# Side-chain substitutions in a minibinder against a STAS/SEC14 domain protein

Target, a STAS/SEC14 domain-containing protein from Chloroflexota: MAITTNWWLKDIVIGIVMAGDFTAEDLTSAANTAYALIDSSDEPYVHVLLDNTDIGQTKARAAEMNRAAQPLMKHGRLGWLVVYGKNNVLTRFATNVVMQLVHNRFRMVNTLEEALDFLTNLHDQIPNYETWQGQQTASTVEAAESVSEPTNKQADQS

Starting binder, 64 residues: SKDEEELKRLMKEAYRAYLDANSEQAEKVLRAFEKVLKKSKKMGLSEEETARKFKKVAIEVMKE

A model of the two together, with the target as the first chain:
């Protein structure tokens, strides 16, 4: 999938990863998924982190992409949209002009750490980068604990 | 003024190019935005002031 959309912090932060070439349909699907995730949350605002580190090319015109994203961008409980990955001064200016026409809670930063630091300052429940990494480790340990199938190790000592 | 008229013209040109562009035209669009930034800098405008003016122009273009 060129665009992956899912909770990164349940009910509070949605992660969107753009990797490779994509279509207007891919963007529509991602926007609809994010819209539904926001609807499923009881939080006053749901924030979006968009990772464009490996973003590819599209044949879609910008006007088509704007229409594809419009339902998400018009959601009343969409909080901040923070984009990180590859940026330069000119791209940042152009993107800021066009994005703030549809959603003024928009920010570009360089890294996930910077994105989380920004969001942490806005909402006490959003972890900083260090805490985020610890939560991922704890999730991995819980998954490993559920794999307690026994058999092969000790039986093979002979 | 003449400078403001030229700035508005460049902004309209850049935004129209943006709306019609896919990834193949991205560099052309960015060069059009660069012309806007260069002109506004010569006029003494900050990037924030330039962005505010540009947003008004973009709204006009969308109504065309």

The site comprised a target loop, Gln57 to Arg61, the helical residues just beyond it, and a largely hydrophobic stretch from Leu90 to Leu101. The binder met it with three helices and the loop following the first. All structures and outcomes here were computed, not measured. Each candidate was made from, and compared with, the best design so far, called the template.

## 1. Leu30Trp and Leu37Trp

In the binder's second helix, Leu30 lay against target Leu90, and Leu37 against target Phe93. Replacing both with tryptophan was computed to be strongly unfavorable. The candidate could not be placed reliably on the target, perhaps because one or both indole rings were too bulky.

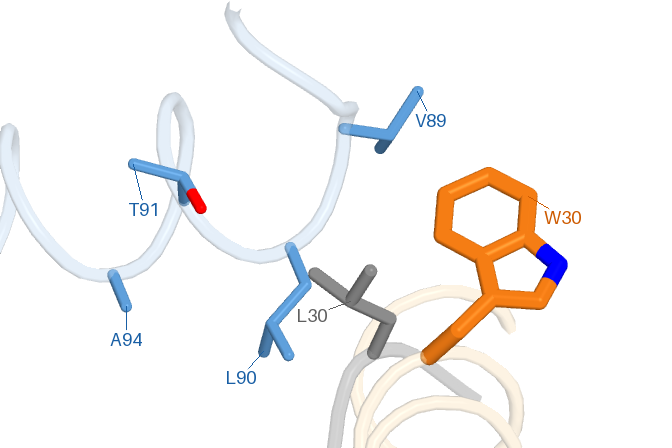
Leu30Trp near target Val89, Leu90, Thr91 and Ala94, with the old side chain gray, the new one orange and target residues blue. The close-ups each come from a single predicted structure, whose polar contacts are dashed; the text counts only contacts that most of the models share.

## 2. Tyr15Ala and Glu47Met

Tyr15, in the first helix, covered target Val98 and Leu101, while Glu47, in the third, grazed target Val89 and Phe93. This candidate was predicted to bind much worse. Its position on the target was uncertain. Removing the aromatic ring was a plausible cause, although neither substitution was tested alone.

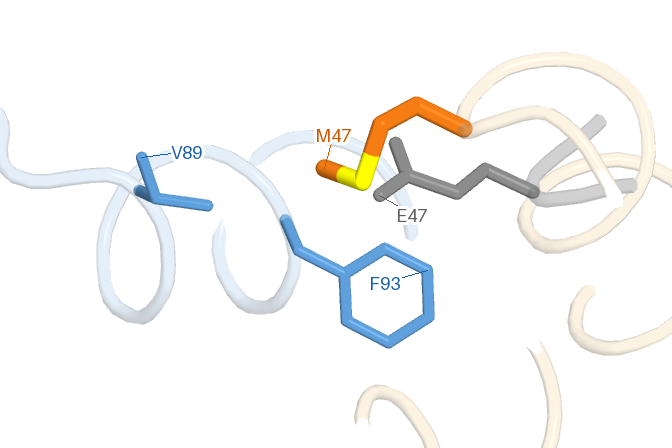
Glu47Met beside target Val89 and Phe93.

## 3. Leu30Phe

Phenylalanine replaced the leucine facing target Leu90, and the candidate came out behind in the prediction. The ring still reached Leu90, but binder Lys55 lost its packing with target Gln100. Extra bulk may have shifted the binder's seating.

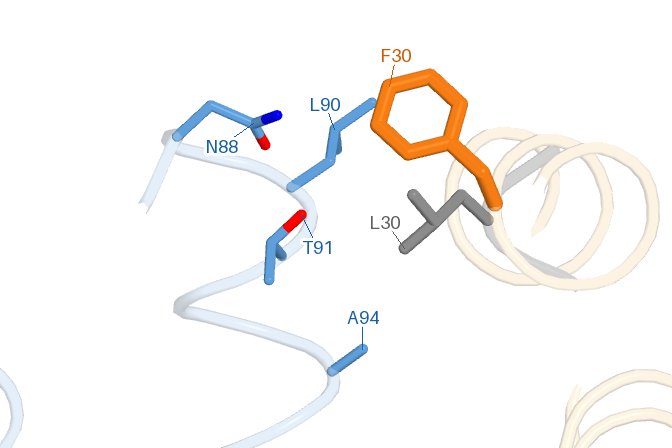
Leu30Phe with target Asn88, Leu90, Thr91 and Ala94.

## 4. Leu30Gly

Glycine removed the side chain that met target Leu90. The substitution was expected to enhance affinity, and this candidate became the template.

Gly30 only brushed Leu90, but binder Ala26, Val29 and Phe33 gained contacts with target Val89, Leu90 and Val98, respectively. Binder Glu34 left Leu90, and binder Tyr18 lost its hydrogen bond to target Asn66. Although glycine usually destabilizes helices, its small size may have let this one settle closer to the target.

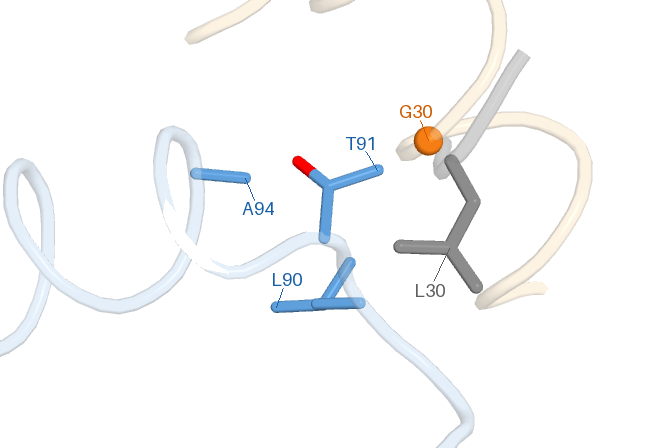
Leu30Gly opposite target Leu90, Thr91 and Ala94.

## 5. Leu19Met and Asn22Ser

Leu19, ending the first helix, touched target Ala63 and formed backbone hydrogen bonds with Ala62 and Ala63. Asn22, in the binder's loop, rested on target Lys59. The pair came out far behind in the prediction.

Both new side chains kept those partners, but the bond to Ala62 disappeared, as did contacts from binder Tyr15, Ala26 and Val29. New contacts from binder Tyr18 and Ala51 apparently did not compensate.

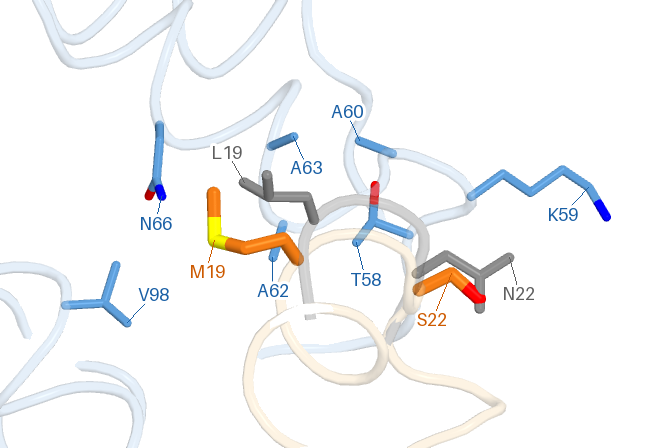
Leu19Met and Asn22Ser near target Thr58, Lys59, Ala60, Ala62, Ala63, Asn66 and Val98.

## 6. Ala21Ser and Ile59Arg

The binder's loop residue Ala21 made a backbone hydrogen bond with target Ala62, and Ile59, in the third helix, touched target Leu101. Together the substitutions were computed to be favorable, and both entered the template.

Both interactions persisted. Binder Ala51 gained contact with target Phe93, while binder Phe33 and Phe54 lost contact with target Val98 and Phe93, respectively. These small rearrangements did not reveal which substitution helped.

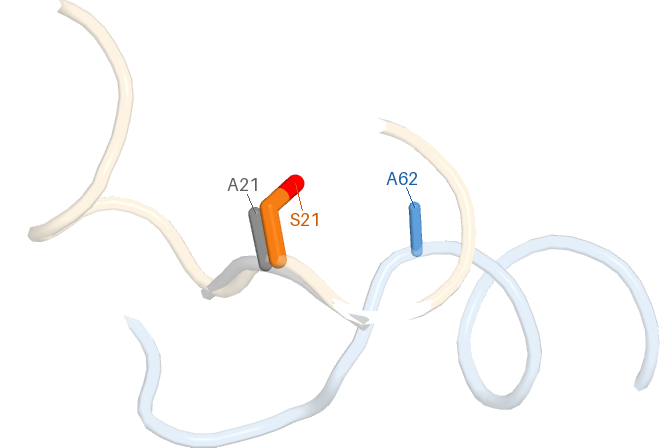
Ala21Ser beside target Ala62.

## 7. Leu19Met

Methionine alone replaced the leucine that touched target Ala63 and bonded to its backbone. The candidate was predicted to bind worse.

Met19 kept both interactions, and binder Tyr18 and Val29 gained contacts. However, binder Tyr15 and Ala58 parted from target Leu101, and binder Thr50 from target Phe93. The longer, unbranched side chain may have tilted the binder.

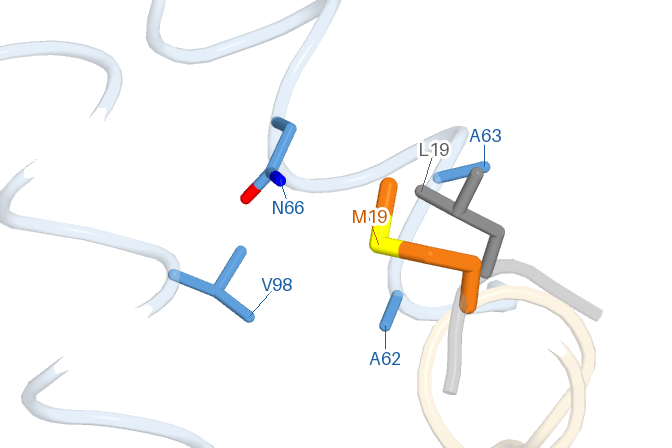
Leu19Met among target Ala62, Ala63, Asn66 and Val98.

## 8. Lys55Ile

Lys55, in the third helix, hydrogen-bonded to target Gln100 and lay against Leu101. Isoleucine here was expected to reduce affinity. It touched both residues, and binder Phe54 regained target Phe93, but the hydrogen bond was gone. Lysine probably suited this spot because it offered both a hydrocarbon stem and a polar tip.

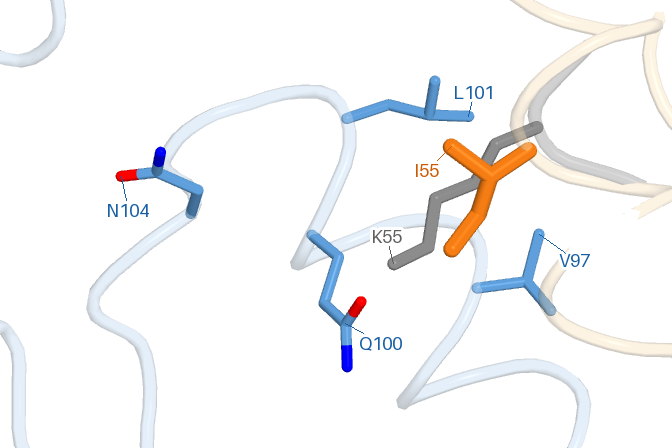
Lys55Ile with target Val97, Gln100, Leu101 and Asn104.

## 9. Leu19Phe and Leu37Ile

These substitutions changed the leucines contacting target Ala63 and Phe93, respectively. The prediction put the candidate far behind the template.

Phe19 spread across target Ala62, Ala63, Asn66 and Val98, and Ile37 retained Phe93. Yet binder Tyr15 lost target Leu101, and binder Thr50 and Ala51 lost Phe93. Broader local contact may have come at the expense of the overall fit, though either substitution could have been responsible.

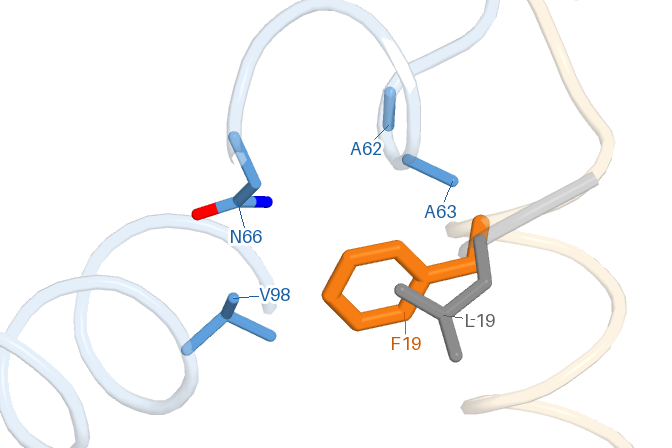
Leu19Phe against target Ala62, Ala63, Asn66 and Val98.

## 10. Phe33Val

Phe33 projected from the second helix onto target Phe93 and Ala94. With valine in its place, the candidate was predicted to bind far worse.

Val33 reached only Phe93. Binder Tyr18 picked up target Ala94 and Thr95, while binder Tyr15 and Ala58 lost target Leu101. The binder seemed to shift toward the space the ring had vacated.

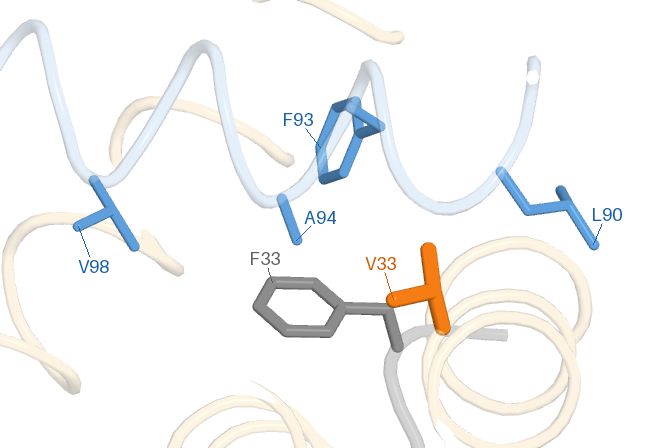
Phe33Val facing target Leu90, Phe93, Ala94 and Val98.

## 11. Asp20Gln and Phe33Thr

Asp20, just before the binder's loop, skimmed target Arg61, and Phe33 covered target Phe93 and Ala94. This combination was computed to be highly unfavorable.

Gln20 remained peripheral. Thr33, like valine, touched only Phe93, and the same two contacts with target Leu101 vanished. That resemblance pointed to the missing ring, without excluding an effect of Gln20.

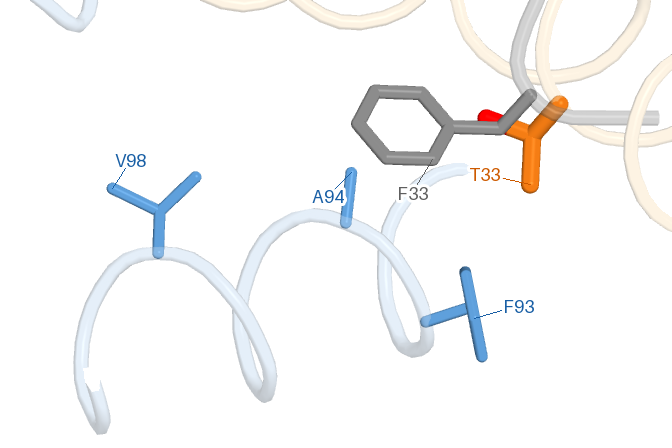
Phe33Thr near target Phe93, Ala94 and Val98.

## 12. Ala51Gln

Ala51, in the third helix, sat against target Phe93. Glutamine came out behind in the prediction. It made only glancing contact with target Phe93, Asn96, Val97 and Gln100. Binder Phe33 gained target Val97 and Val98, but binder Ser23 lost a hydrogen bond to target Gln57. A compact nonpolar residue probably fitted better beside the target's ring.

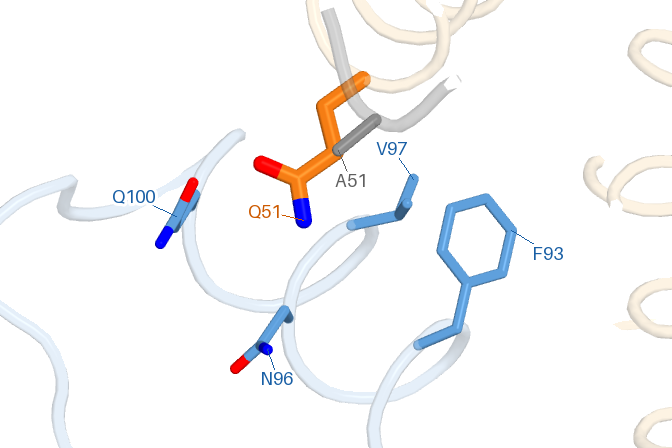
Ala51Gln among target Phe93, Asn96, Val97 and Gln100.

## 13. Leu19Met and Lys55Ile

This candidate replaced both the leucine at target Ala63 and the lysine at target Gln100 and Leu101. The combination was expected to reduce affinity sharply.

Met19 retained its interactions, while Ile55 touched target Val97 and Gln100 without a hydrogen bond. Binder Asn22 gained a bond to the backbone of target Lys59, and binder Met62 reached target Leu101. Even so, the two individual penalties appeared to compound.

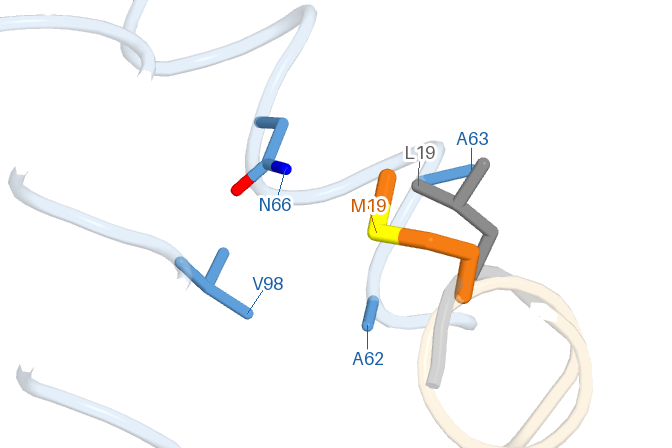
Leu19Met with target Ala62, Ala63, Asn66 and Val98.

## 14. Asp20Asn

Asparagine neutralized the aspartate that lightly touched target Arg61. Predicted binding was essentially unchanged, and the template kept Asp20. Asn20 formed a hydrogen bond to Arg61, but its benefit may have been offset by competition with water or by the lost charge attraction.

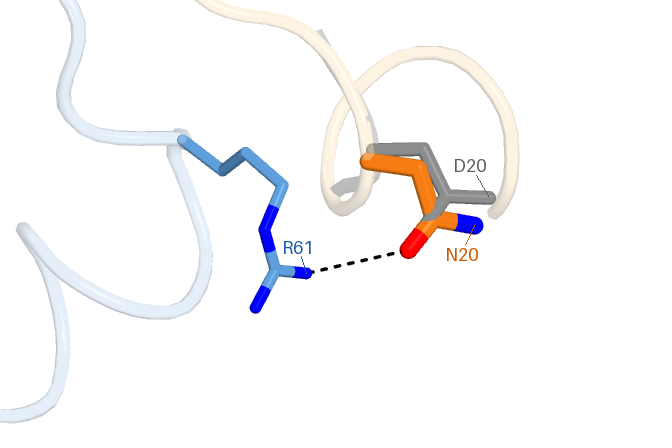
Asp20Asn beside target Arg61.

## 15. Tyr18Ile

Tyr18, in the first helix, bridged target Ala62 and Val98. Isoleucine was computed to be very unfavorable, and no dependable binding arrangement emerged. The shorter, branched side chain probably could not span these two parts of the site.

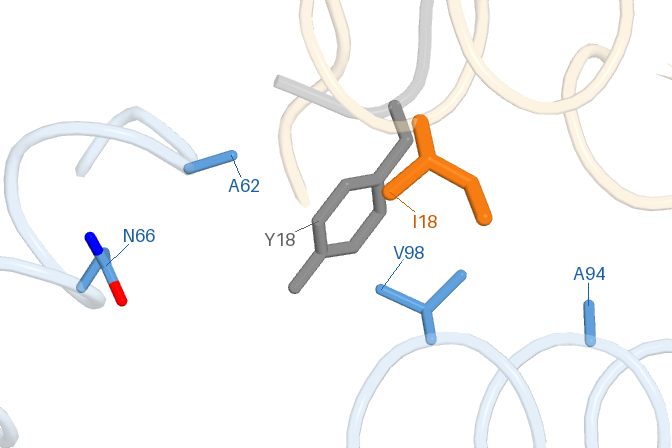
Tyr18Ile near target Ala62, Asn66, Ala94 and Val98.

## 16. Arg59Ile

Binder Arg59, which lay against target Leu101, reverted to isoleucine while Ser21 stayed. The candidate was predicted to bind worse.

Ile59 still touched Leu101, and binder Phe54 and Lys55 gained contacts with target Phe93 and Val97, so the contacts did not explain the decline. The reversal did show that arginine contributed in this template, perhaps because its charged tip suited a partly exposed position.

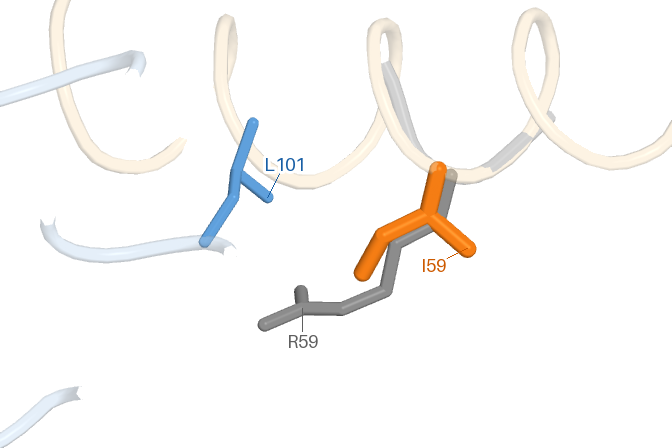
Arg59Ile beside target Leu101.

## The final design

The best design was candidate 6, carrying Ala21Ser, Leu30Gly and Ile59Arg. It was predicted to bind far better than the starting binder, with a confidently modelled interface.

Final sequence: SKDEEELKRLMKEAYRAYLDSNSEQAEKVGRAFEKVLKKSKKMGLSEEETARKFKKVAREVMKE

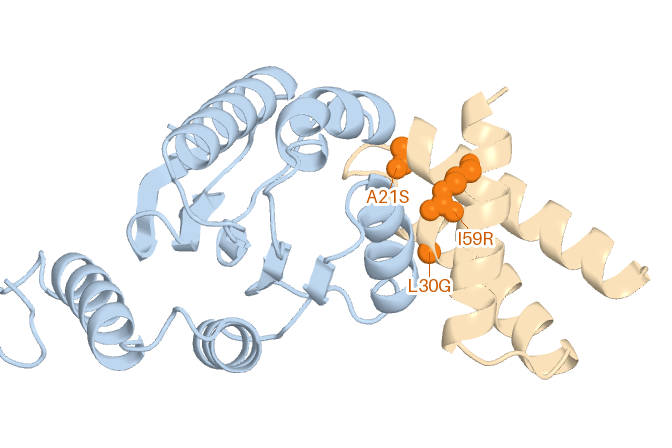
The final complex, with the target pale blue, the binder pale orange and side chains that differ from the start as orange spheres.

## What the predictions favored

The predictions favored aromatic binder residues over the hydrophobic stretch: Tyr18 spanning target Ala62 and Val98, and Phe33 covering target Phe93 and Ala94. Tyr15 on target Val98 and Leu101 probably belonged with them, although it was never changed alone. Binder Leu37, Glu47, Thr50 and Ala51 also surrounded target Phe93, and binder Phe54 met target Val97.

Small residues were preferred at binder positions 30 and 51, and long, positively charged ones at 55 and 59, beside target Leu101, with Lys55 also bonding to target Gln100. Binder Leu19, Ser21 and Ser23 supplied hydrogen bonds to the backbone of target Ala63, Ala62 and Thr58, and leucine was the preferred side chain at 19.

The changes to avoid were shrinking the aromatic residues, adding bulk at 30 or 51, putting methionine at 19, and replacing Lys55 or Arg59 with isoleucine. An added contact or hydrogen bond did not by itself improve predicted affinity, so each substitution had to be judged across the whole interface.